# Engineering a nanobody against a bacterial 4'-phosphopantetheinyl transferase

The target is a bacterial 4'-phosphopantetheinyl transferase: MTVLPSGGPPSAGSSSRTALPLLIGPTMPDPGDPAWSAWLTDAERAYAAGRRRAAEHLAARRLAKLAALRALDWPGEPPWSDLAVERPGGGRPVLRLGGGLADWCAGQGLGAPGISLTHAAGHAAALAWLAPGEQR

The starting nanobody, numbered sequentially rather than by an antibody scheme: QVQLVESGGGLVQAGDSLRLSCAASGRTFSIQAMGWFRQAPGKERERVASIIIKFDSTDYADSVKGRFTISRDNAKRTLYLQMNTLKPEDTAVYYCAANTESLRQYWGQGTQVTVSS

Modelled complex:
């Protein structure tokens, strides 16, 4: 599969291929549901557990990973263990890539997708966009 | 299905302000999110600011937070970027982008902003 995301102004033929995916979802399973461990890291689950409305925080992080994979046009099953939403210095959330996903992105000149999370009134949303790798 | 046209770029001096506009046409009802990106010569393209329309939720790159403001008019056909306290490092081509329900991203042709020191 040849997926060359163009995360910005197109060169030839790319204007309709780049997604700025937005995923919106209601509260997912209860915060204590073991299913969350399949999608989120221990750190992500611990962060949400310290919050009121924990399900919204959990859902936002799962949606962020899915939105990022959509931006990358990732084929097949999500490689959940290669994705983590972190808050460096307690600041805004960023996506970290690991393992084979990080290698796959680097091989295509891509960095970790940018993400923006929000949640309100029992809903969560995540926006993602492609980020090129380091300068060429 | 969606066409975006940026305007309002130009040559300004450091410390000046500038307001960019992005006029959207076509199937604008399907737009779910919009953003401003910029690319300086020899640098990677970066997101500057974005908005999720349903939530009226804005987000900014750290490098512009507090100086730039993204907004839309009430008709929701024009996206703006108010850029205050401009610096030479803000020099770039600025692009408007939008996504739609089909998960497609549309881009304008860009508008040049040049900030002289």
């Amino acid at each position: 599969m040849t997926v060359l995301p163009s995360g910005g102004p197109p060169s030839a033929g790319s204007s309709s291929r780049t997604a700025l995916p937005l995923l919106i979802g209601p509260t997912m399973p209860d915060p204590g549901d073991p299913a969350w461990s399949a999608w989120l890291t221990d750190a992500e689950r611990a962060y949400a557990a310290g919050r009121r409305r924990a399900a919204e925080h959990l859902a936002a992080r799962r949606l962020a990973k899915l939105a990022a994979l959509r931006a990358l046009d990732w084929p097949g099953e999500p490689p959940w263990s290669d994705l983590a939403v972190e808050r460096p210095g307690g600041g805004r959330p960023v996506l970290r890539l690991g393992g084979g996903l990080a290698d796959w992105c680097a091989g295509q000149g891509l960095g970790a997708p940018g993400i923006s999370l929000t949640h309100a009134a029992g809903h969560a949303a995540a926006l993602a966009w492609l980020a090129p790798g380091e300068q060429r | 299905q969606v066409q975006l046209v940026e305007s309002g770029g130009g040559l300004v001096q450091a410390g000046d302000s500038l307001r960019l506009s992005c006029a959207a046409s076509g199937r604008t009802f399907s737009i779910q999110a919009m953003g401003w990106f910029r690319q300086a010569p020899g640098k990677e393209r970066e997101r500057v600011a974005s908005i999720i329309i349903k939530f009226d939720s804005t987000d900014y790159a750290d490098s512009v937070k507090g100086r730039f403001t993204i907004s839309r008019d009430n008709a929701k056909r024009t996206l703006y970027l108010q850029m205050n306290t401009l610096k030479p490092e803000d020099t770039a081509v600025y692009y408007c982008a939008a996504n739609t329900e089909s998960l497609r991203q549309y881009w304008g042709q860009g508008t040049q902003v040049t900030v002289s020191s």

All structures and binding outcomes described here are computed, not measured.

## The target's Arg92 and Leu20

The first design changes the binder's Asp59 to Lys and Leu103 to Val, and predicted binding is much weaker. Asp59, in CDR2, forms a salt bridge with target Arg92 and rests against target Ser116, while Leu103, in CDR3, meets target Pro21 and Arg70. The variant cannot be placed reliably on the target. Lysine would turn a charge attraction into a repulsion, a plausible cause, but the two edits are not tested separately. Neither is kept.

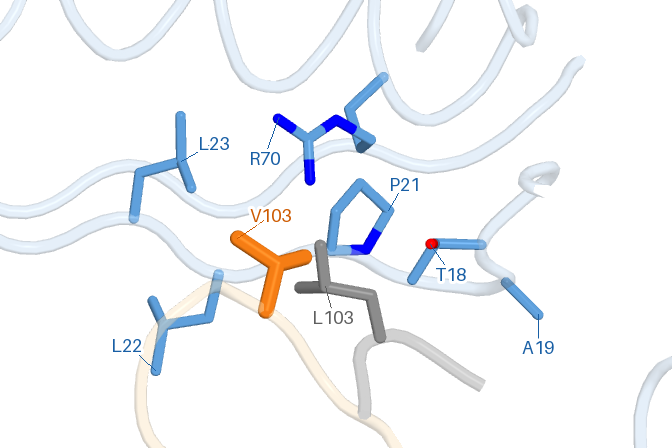
Leu103 to Val near target Pro21 and Arg70, with the old side chain in gray, the new one in orange and target residues in blue. The close-ups each come from a single predicted structure, whose polar contacts are dashed; the text follows the consensus of the predictions, so the two can differ.

With Gly35 changed to Val, the starting binder is predicted to bind the target more readily. Glycine at this CDR1 position has no side chain and makes no lasting contact, whereas valine reaches target Leu20, probably covering more of that hydrophobic surface. The binder also shifts: its Asp59 gains a hydrogen bond to target Ser116, and its Ile52 leaves target Leu127. Val35 is carried forward.

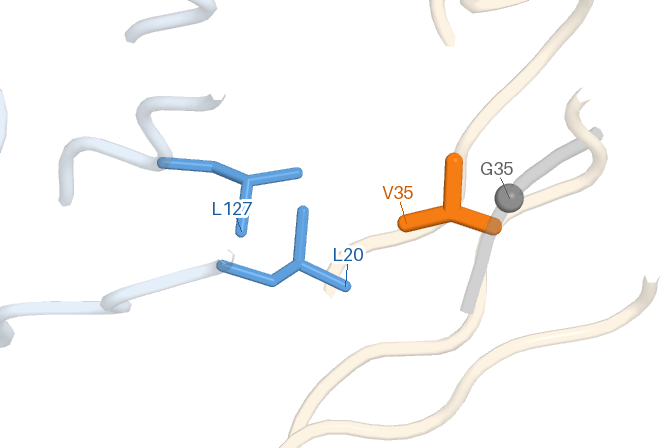
Gly35 to Val, with target Leu20 and Leu127.

## CDR2 and CDR3 along the target's strands

The variant combining Phe55 to Leu with Leu103 to Ile is predicted to perform far worse than the best design so far. Phe55, in CDR2, spreads across target Ile24, Thr118, His119, Ala120, His123, Ala124 and Ala125, of which leucine only grazes Thr118 and Ala125. Binder position 103 stays marginal with either side chain. The binder moves, and its Gln32, Arg45 and Asp59 lose packing contacts. Removal of the broad ring is the likelier cause, though this pair alone cannot establish it. Both edits are dropped.

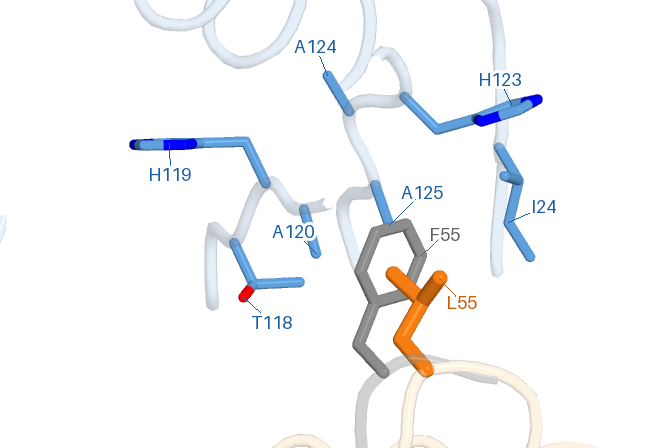
Phe55 to Leu, with target Ile24, Thr118, His123 and Ala125.

With Ile52 to Phe and Leu103 to Ile, the binder's modelled hold on the target tightens. Ile52, in CDR2, touches target Leu22 and Ala125; phenylalanine keeps both and extends to Ser116, Leu117, Thr118, Ala126 and Leu127 on the target's strands. Ile103, like the leucine before it, only brushes target Arg70. Elsewhere, the binder's Gln32 and Ala33 meet target Ile24 and Leu22 respectively, and its Tyr60 backbone hydrogen-bonds to target Arg92. A flat ring seems well suited to lying across strands, but the gain belongs to the pair, and both edits are kept.

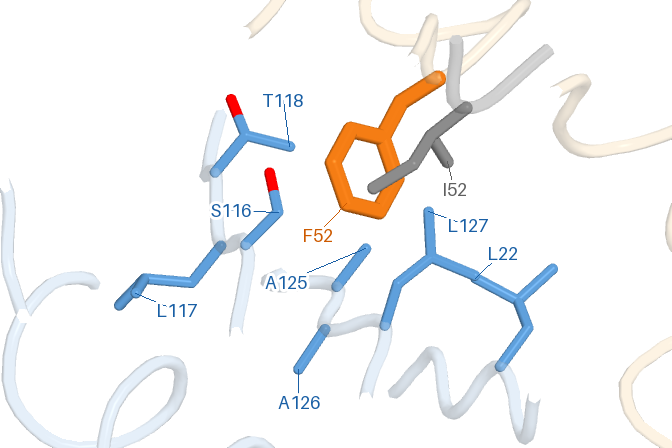
Ile52 to Phe, with target Leu22, Ser116 to Thr118 and Ala125 to Leu127.

Following Asn99 to Phe, the complex shows severely impaired predicted binding. Asn99, in CDR3, hydrogen-bonds to the backbone of target Leu20 and lies against target Leu20 and Leu22. Phenylalanine touches both leucines and adds target Leu127, but it cannot make the hydrogen bond, and the binder's Val35 loses contact with target Leu20. Extra hydrophobic surface apparently cannot replace a small, well-placed amide. Asn99 stays.

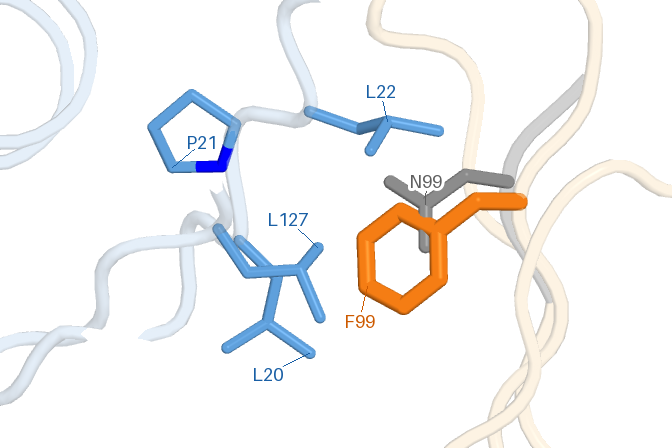
Asn99 to Phe, with target Leu20, Pro21, Leu22 and Leu127.

Binding after Phe55 to Leu, now made alone, is predicted to be much weaker. Leucine still reaches target Thr118, His119, Ala120 and Ala125, but gives up target Ile24, His123 and Ala124. New contacts from the binder's Gln105 and Trp107 do not compensate. This isolates the importance of Phe55, which is retained: the site appears to need the reach and shape of the ring as well as its hydrophobicity.

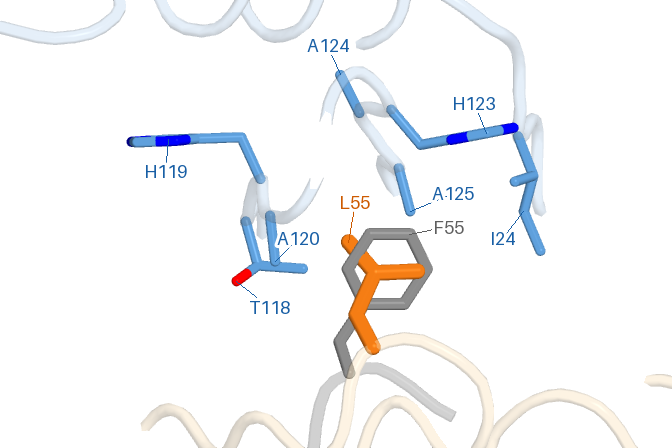
Phe55 to Leu, with target Ile24, Thr118 to Ala120 and His123 to Ala125.

## CDR3 and the target segment from Thr18 to Leu22

Given Ile103 to Asn and Gln105 to Phe, the binder is expected to bind the target more readily. Asn103 exchanges a glancing contact with target Arg70 for a hydrogen bond to the backbone of target Leu22. Gln105 touches only target Leu20, whereas Phe105 covers the target's nonpolar run of Ala19, Leu20 and Pro21. Either change could help, and together they outweigh the loss of packing by the binder's Gln32 and Ala33. Both are carried forward.

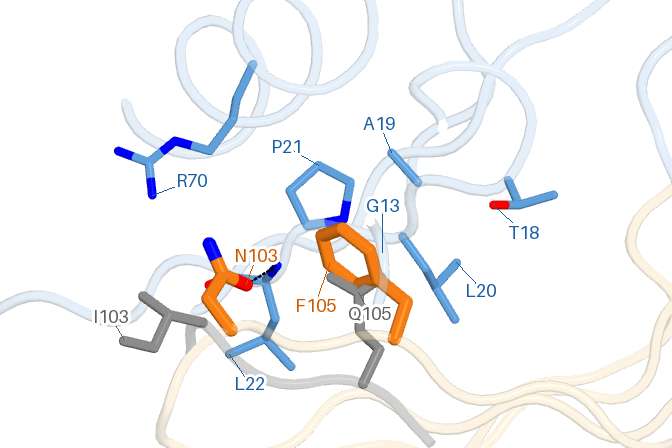
Gln105 to Phe and Ile103 to Asn, with target Ala19 to Leu22 and Arg70.

Against the target, the Phe105 to Leu variant is predicted to perform far worse than the best design so far. Leucine keeps target Ala19 and Leu20 but no longer reaches target Pro21. Aromatic rings often stack favorably on proline, and losing that pairing may explain why a seemingly mild edit costs so much. Phe105 stays.

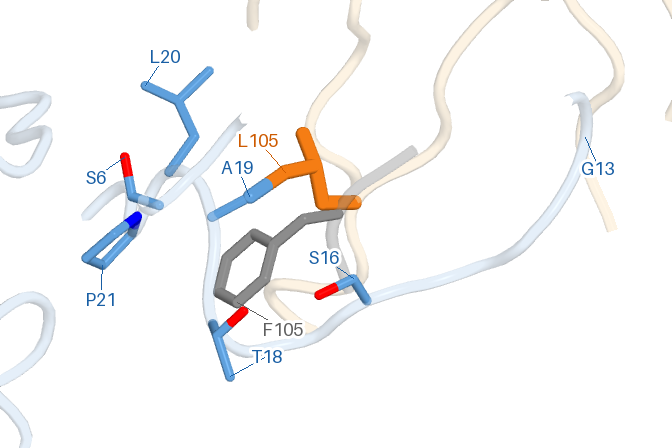
Phe105 to Leu, with target Thr18, Ala19, Leu20 and Pro21.

With Asp59 to Trp and Phe105 to Tyr, the binder's computed hold loosens greatly. No dependable bound arrangement emerges, so the new contacts are unknown. Tryptophan cannot reproduce the salt bridge from Asp59 to target Arg92, and it puts bulk where the aspartate hydrogen-bonds to target Ser116. Tyrosine keeps the ring at 105 but adds a hydroxyl near a nonpolar surface. Either edit may contribute, and both are discarded.

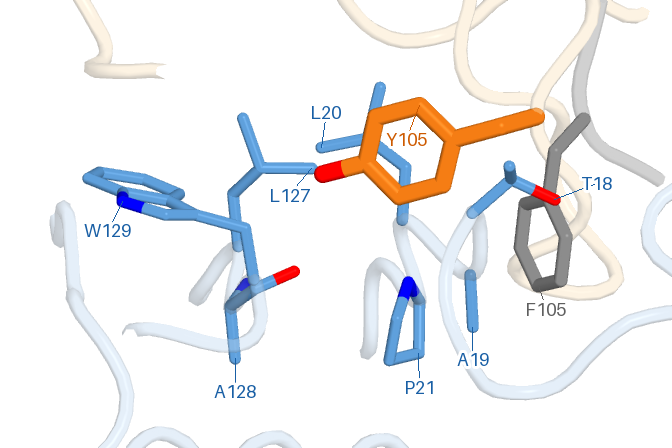
Phe105 to Tyr, with the variant laid onto the earlier design's pose beside target Ala19, Leu20, Pro21 and Trp129.

## The surroundings of the binder's Phe55, Asn99 and Phe105

Following Phe55 to Tyr and Asn99 to Gln, the complex shows greatly impaired binding in the model. Of the broad patch under Phe55, tyrosine retains only target Thr118 and Ala120. Gln99 lies against target Leu20 and Leu22 but lacks the backbone hydrogen bond that Asn99 makes. A new hydrogen bond from the binder's Ser50 to target Ser116 is not enough. Both sites seem sensitive to small additions, a hydroxyl at one and a methylene at the other, though their shares of the loss are unknown. Neither edit is kept.

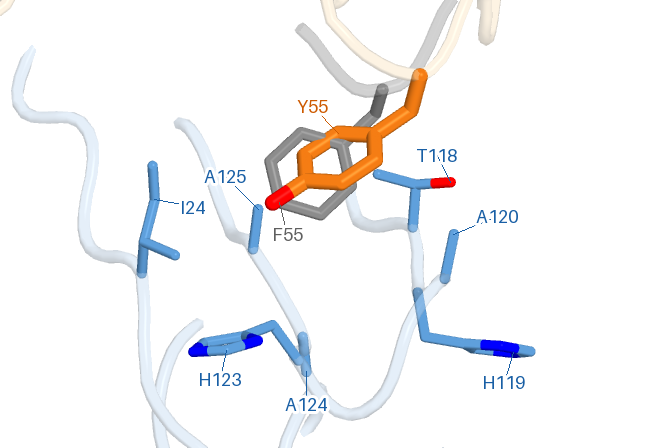
Phe55 to Tyr, with target Ile24, Thr118, Ala120 and His123.

Binding after Ala98 to Pro and Phe105 to His is predicted to be weaker. Position 98, in CDR3, only skims target Leu20 with either residue. His105 leaves target Ala19, Leu20 and Pro21 for target Thr18, where the two backbones form a hydrogen bond. The binder shifts, and its Asp59, Asn99 and Asn103 lose their hydrogen bonds, although its Ala33 and Ser50 gain contacts. Proline may strain the loop, or the more polar histidine may suit the patch poorly. The pair is dropped.

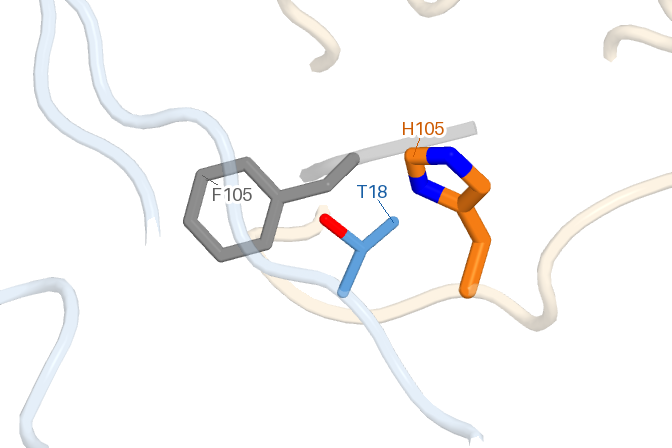
Phe105 to His beside target Thr18, with the old binder laid onto the new pose.

## The strand surface beneath binder position 52

With Phe52 returned to Ile, the binder is predicted to bind the target about as before. Isoleucine touches only target Leu22, giving up the ring's contacts with target Ser116 to Thr118 and Ala125 to Leu127. The contacts do not explain this tolerance, which cautions against crediting the earlier paired gain to Phe52 alone. As the edit brings no improvement, Phe52 remains.

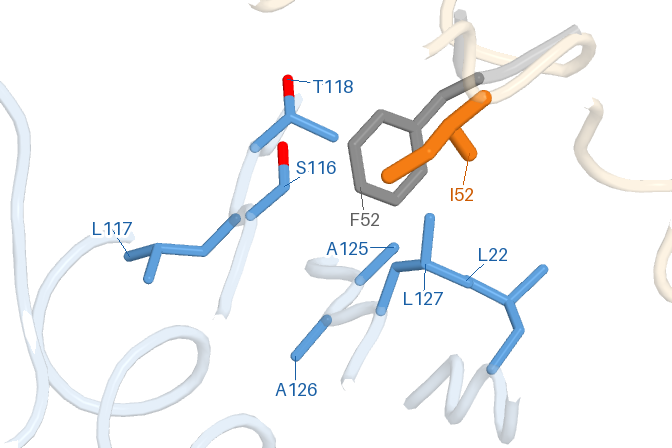
Phe52 to Ile, with target Leu22, Ser116 to Thr118 and Ala125 to Leu127.

The variant pairing Phe52 to Ile with Phe105 to Ile is predicted to perform worse than the best design so far. Ile52 again holds only target Leu22, while Ile105 keeps target Ala19 and Leu20 but misses target Pro21. Since the edit at 52 is about neutral alone, the loss probably comes from position 105, where another aliphatic side chain fails to reach the proline. Neither edit is kept.

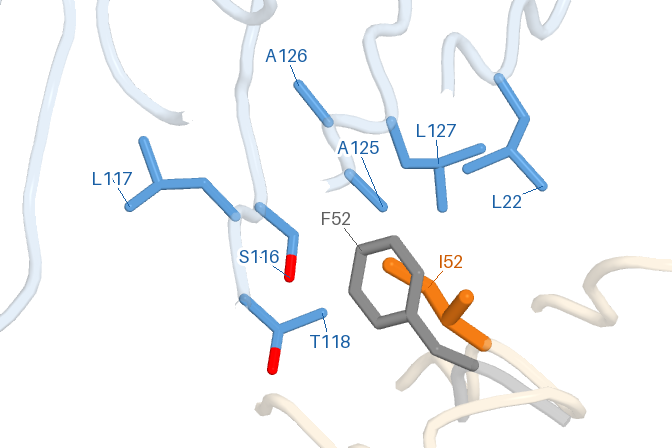
Phe52 to Ile, with target Leu22, Thr118, Ala125 and Leu127.

With Phe52 to Glu and Asn103 to Lys, the modelled hold on the target loosens sharply, and no trustworthy complex is obtained. Glutamate would put a charge where Phe52 lies against target Leu22, Ala125 and Leu127, an unfavorable setting for it. The long lysine may also be unable to reproduce the hydrogen bond from Asn103 to the target's Leu22 backbone. These possibilities cannot be separated, and both edits are discarded.

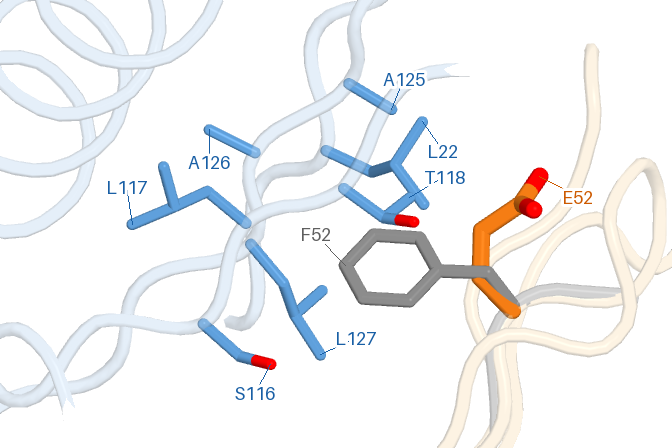
Phe52 to Glu, with the variant laid onto the earlier design's pose beside target Leu22, Ala125 and Leu127.

Following Phe52 to Tyr and Phe105 to Leu, the complex shows impaired predicted binding. Tyr52 preserves most of the ring's packing and adds hydrogen bonds to target Ser116 and the backbone of target Leu117. Leu105 holds only target Leu20, losing its neighbors Ala19 and Pro21. The setback is smaller than with Phe105 to Leu alone, so tyrosine may compensate in part, but it is not tested by itself. The pair is not kept.

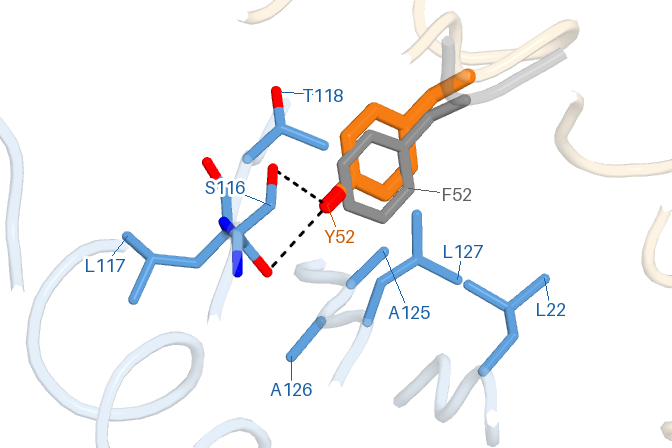
Phe52 to Tyr, with target Leu22, Ser116, Leu117 and Thr118.

## The margins of the target's Leu20 and Leu22

Binding after Gln32 to Ser and Ala97 to Phe is computed to be much weaker. Gln32, in CDR1, lightly touches target Leu22 and Ile24, and serine grazes only the former. Phe97, at the base of CDR3, turns alanine's faint contact with target Leu20 into firm packing, and the binder's Asn103 settles against target Leu22. However, the binder's Phe37 loses target Trp129. The new ring may crowd its neighbors, though the serine could also contribute. Both edits are dropped.

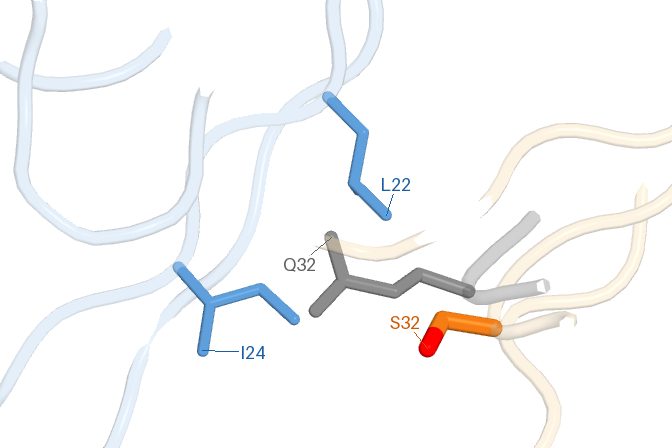
Gln32 to Ser, with target Leu22 and Ile24.

## The interface as a whole

The best design overall carries Gly35 to Val, Ile52 to Phe, Leu103 to Asn and Gln105 to Phe. It is predicted to bind far better than the starting nanobody, and its interface is modelled with confidence.

Its sequence is: QVQLVESGGGLVQAGDSLRLSCAASGRTFSIQAMVWFRQAPGKERERVASIFIKFDSTDYADSVKGRFTISRDNAKRTLYLQMNTLKPEDTAVYYCAANTESNRFYWGQGTQVTVSS

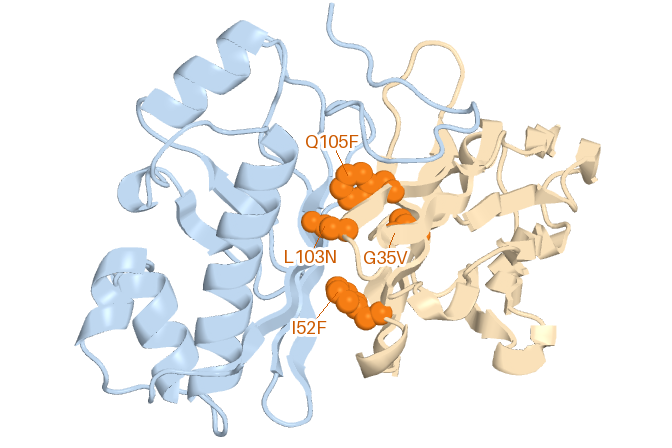
The whole final complex, with the target in pale blue, the binder in pale orange and the side chains that differ from the start as orange spheres.

The predictions favor a binder with phenylalanine at 55, spanning the target's strands around Ile24 and His123, and at 105, covering target Ala19 to Pro21. They favor valine over glycine at 35, against target Leu20. Position 52 accepts either isoleucine or phenylalanine. The binder's framework completes this surface, with Phe37 on target Leu20 and Trp129, and Trp107 on target Pro10 and Thr18.

Around this packing, the favored designs have short polar side chains: Asn99 and Asn103 hydrogen-bond to the target's backbone at Leu20 and Leu22, and Asp59 pairs with target Arg92 and Ser116.

The clearest things to avoid, each predicted from a single edit, are leucine at binder position 55 or 105 and phenylalanine at 99. Paired edits argue, less directly, against replacing Asp59, placing a charge at 52, adding bulk at 97, or even slightly enlarging Phe55 and Asn99.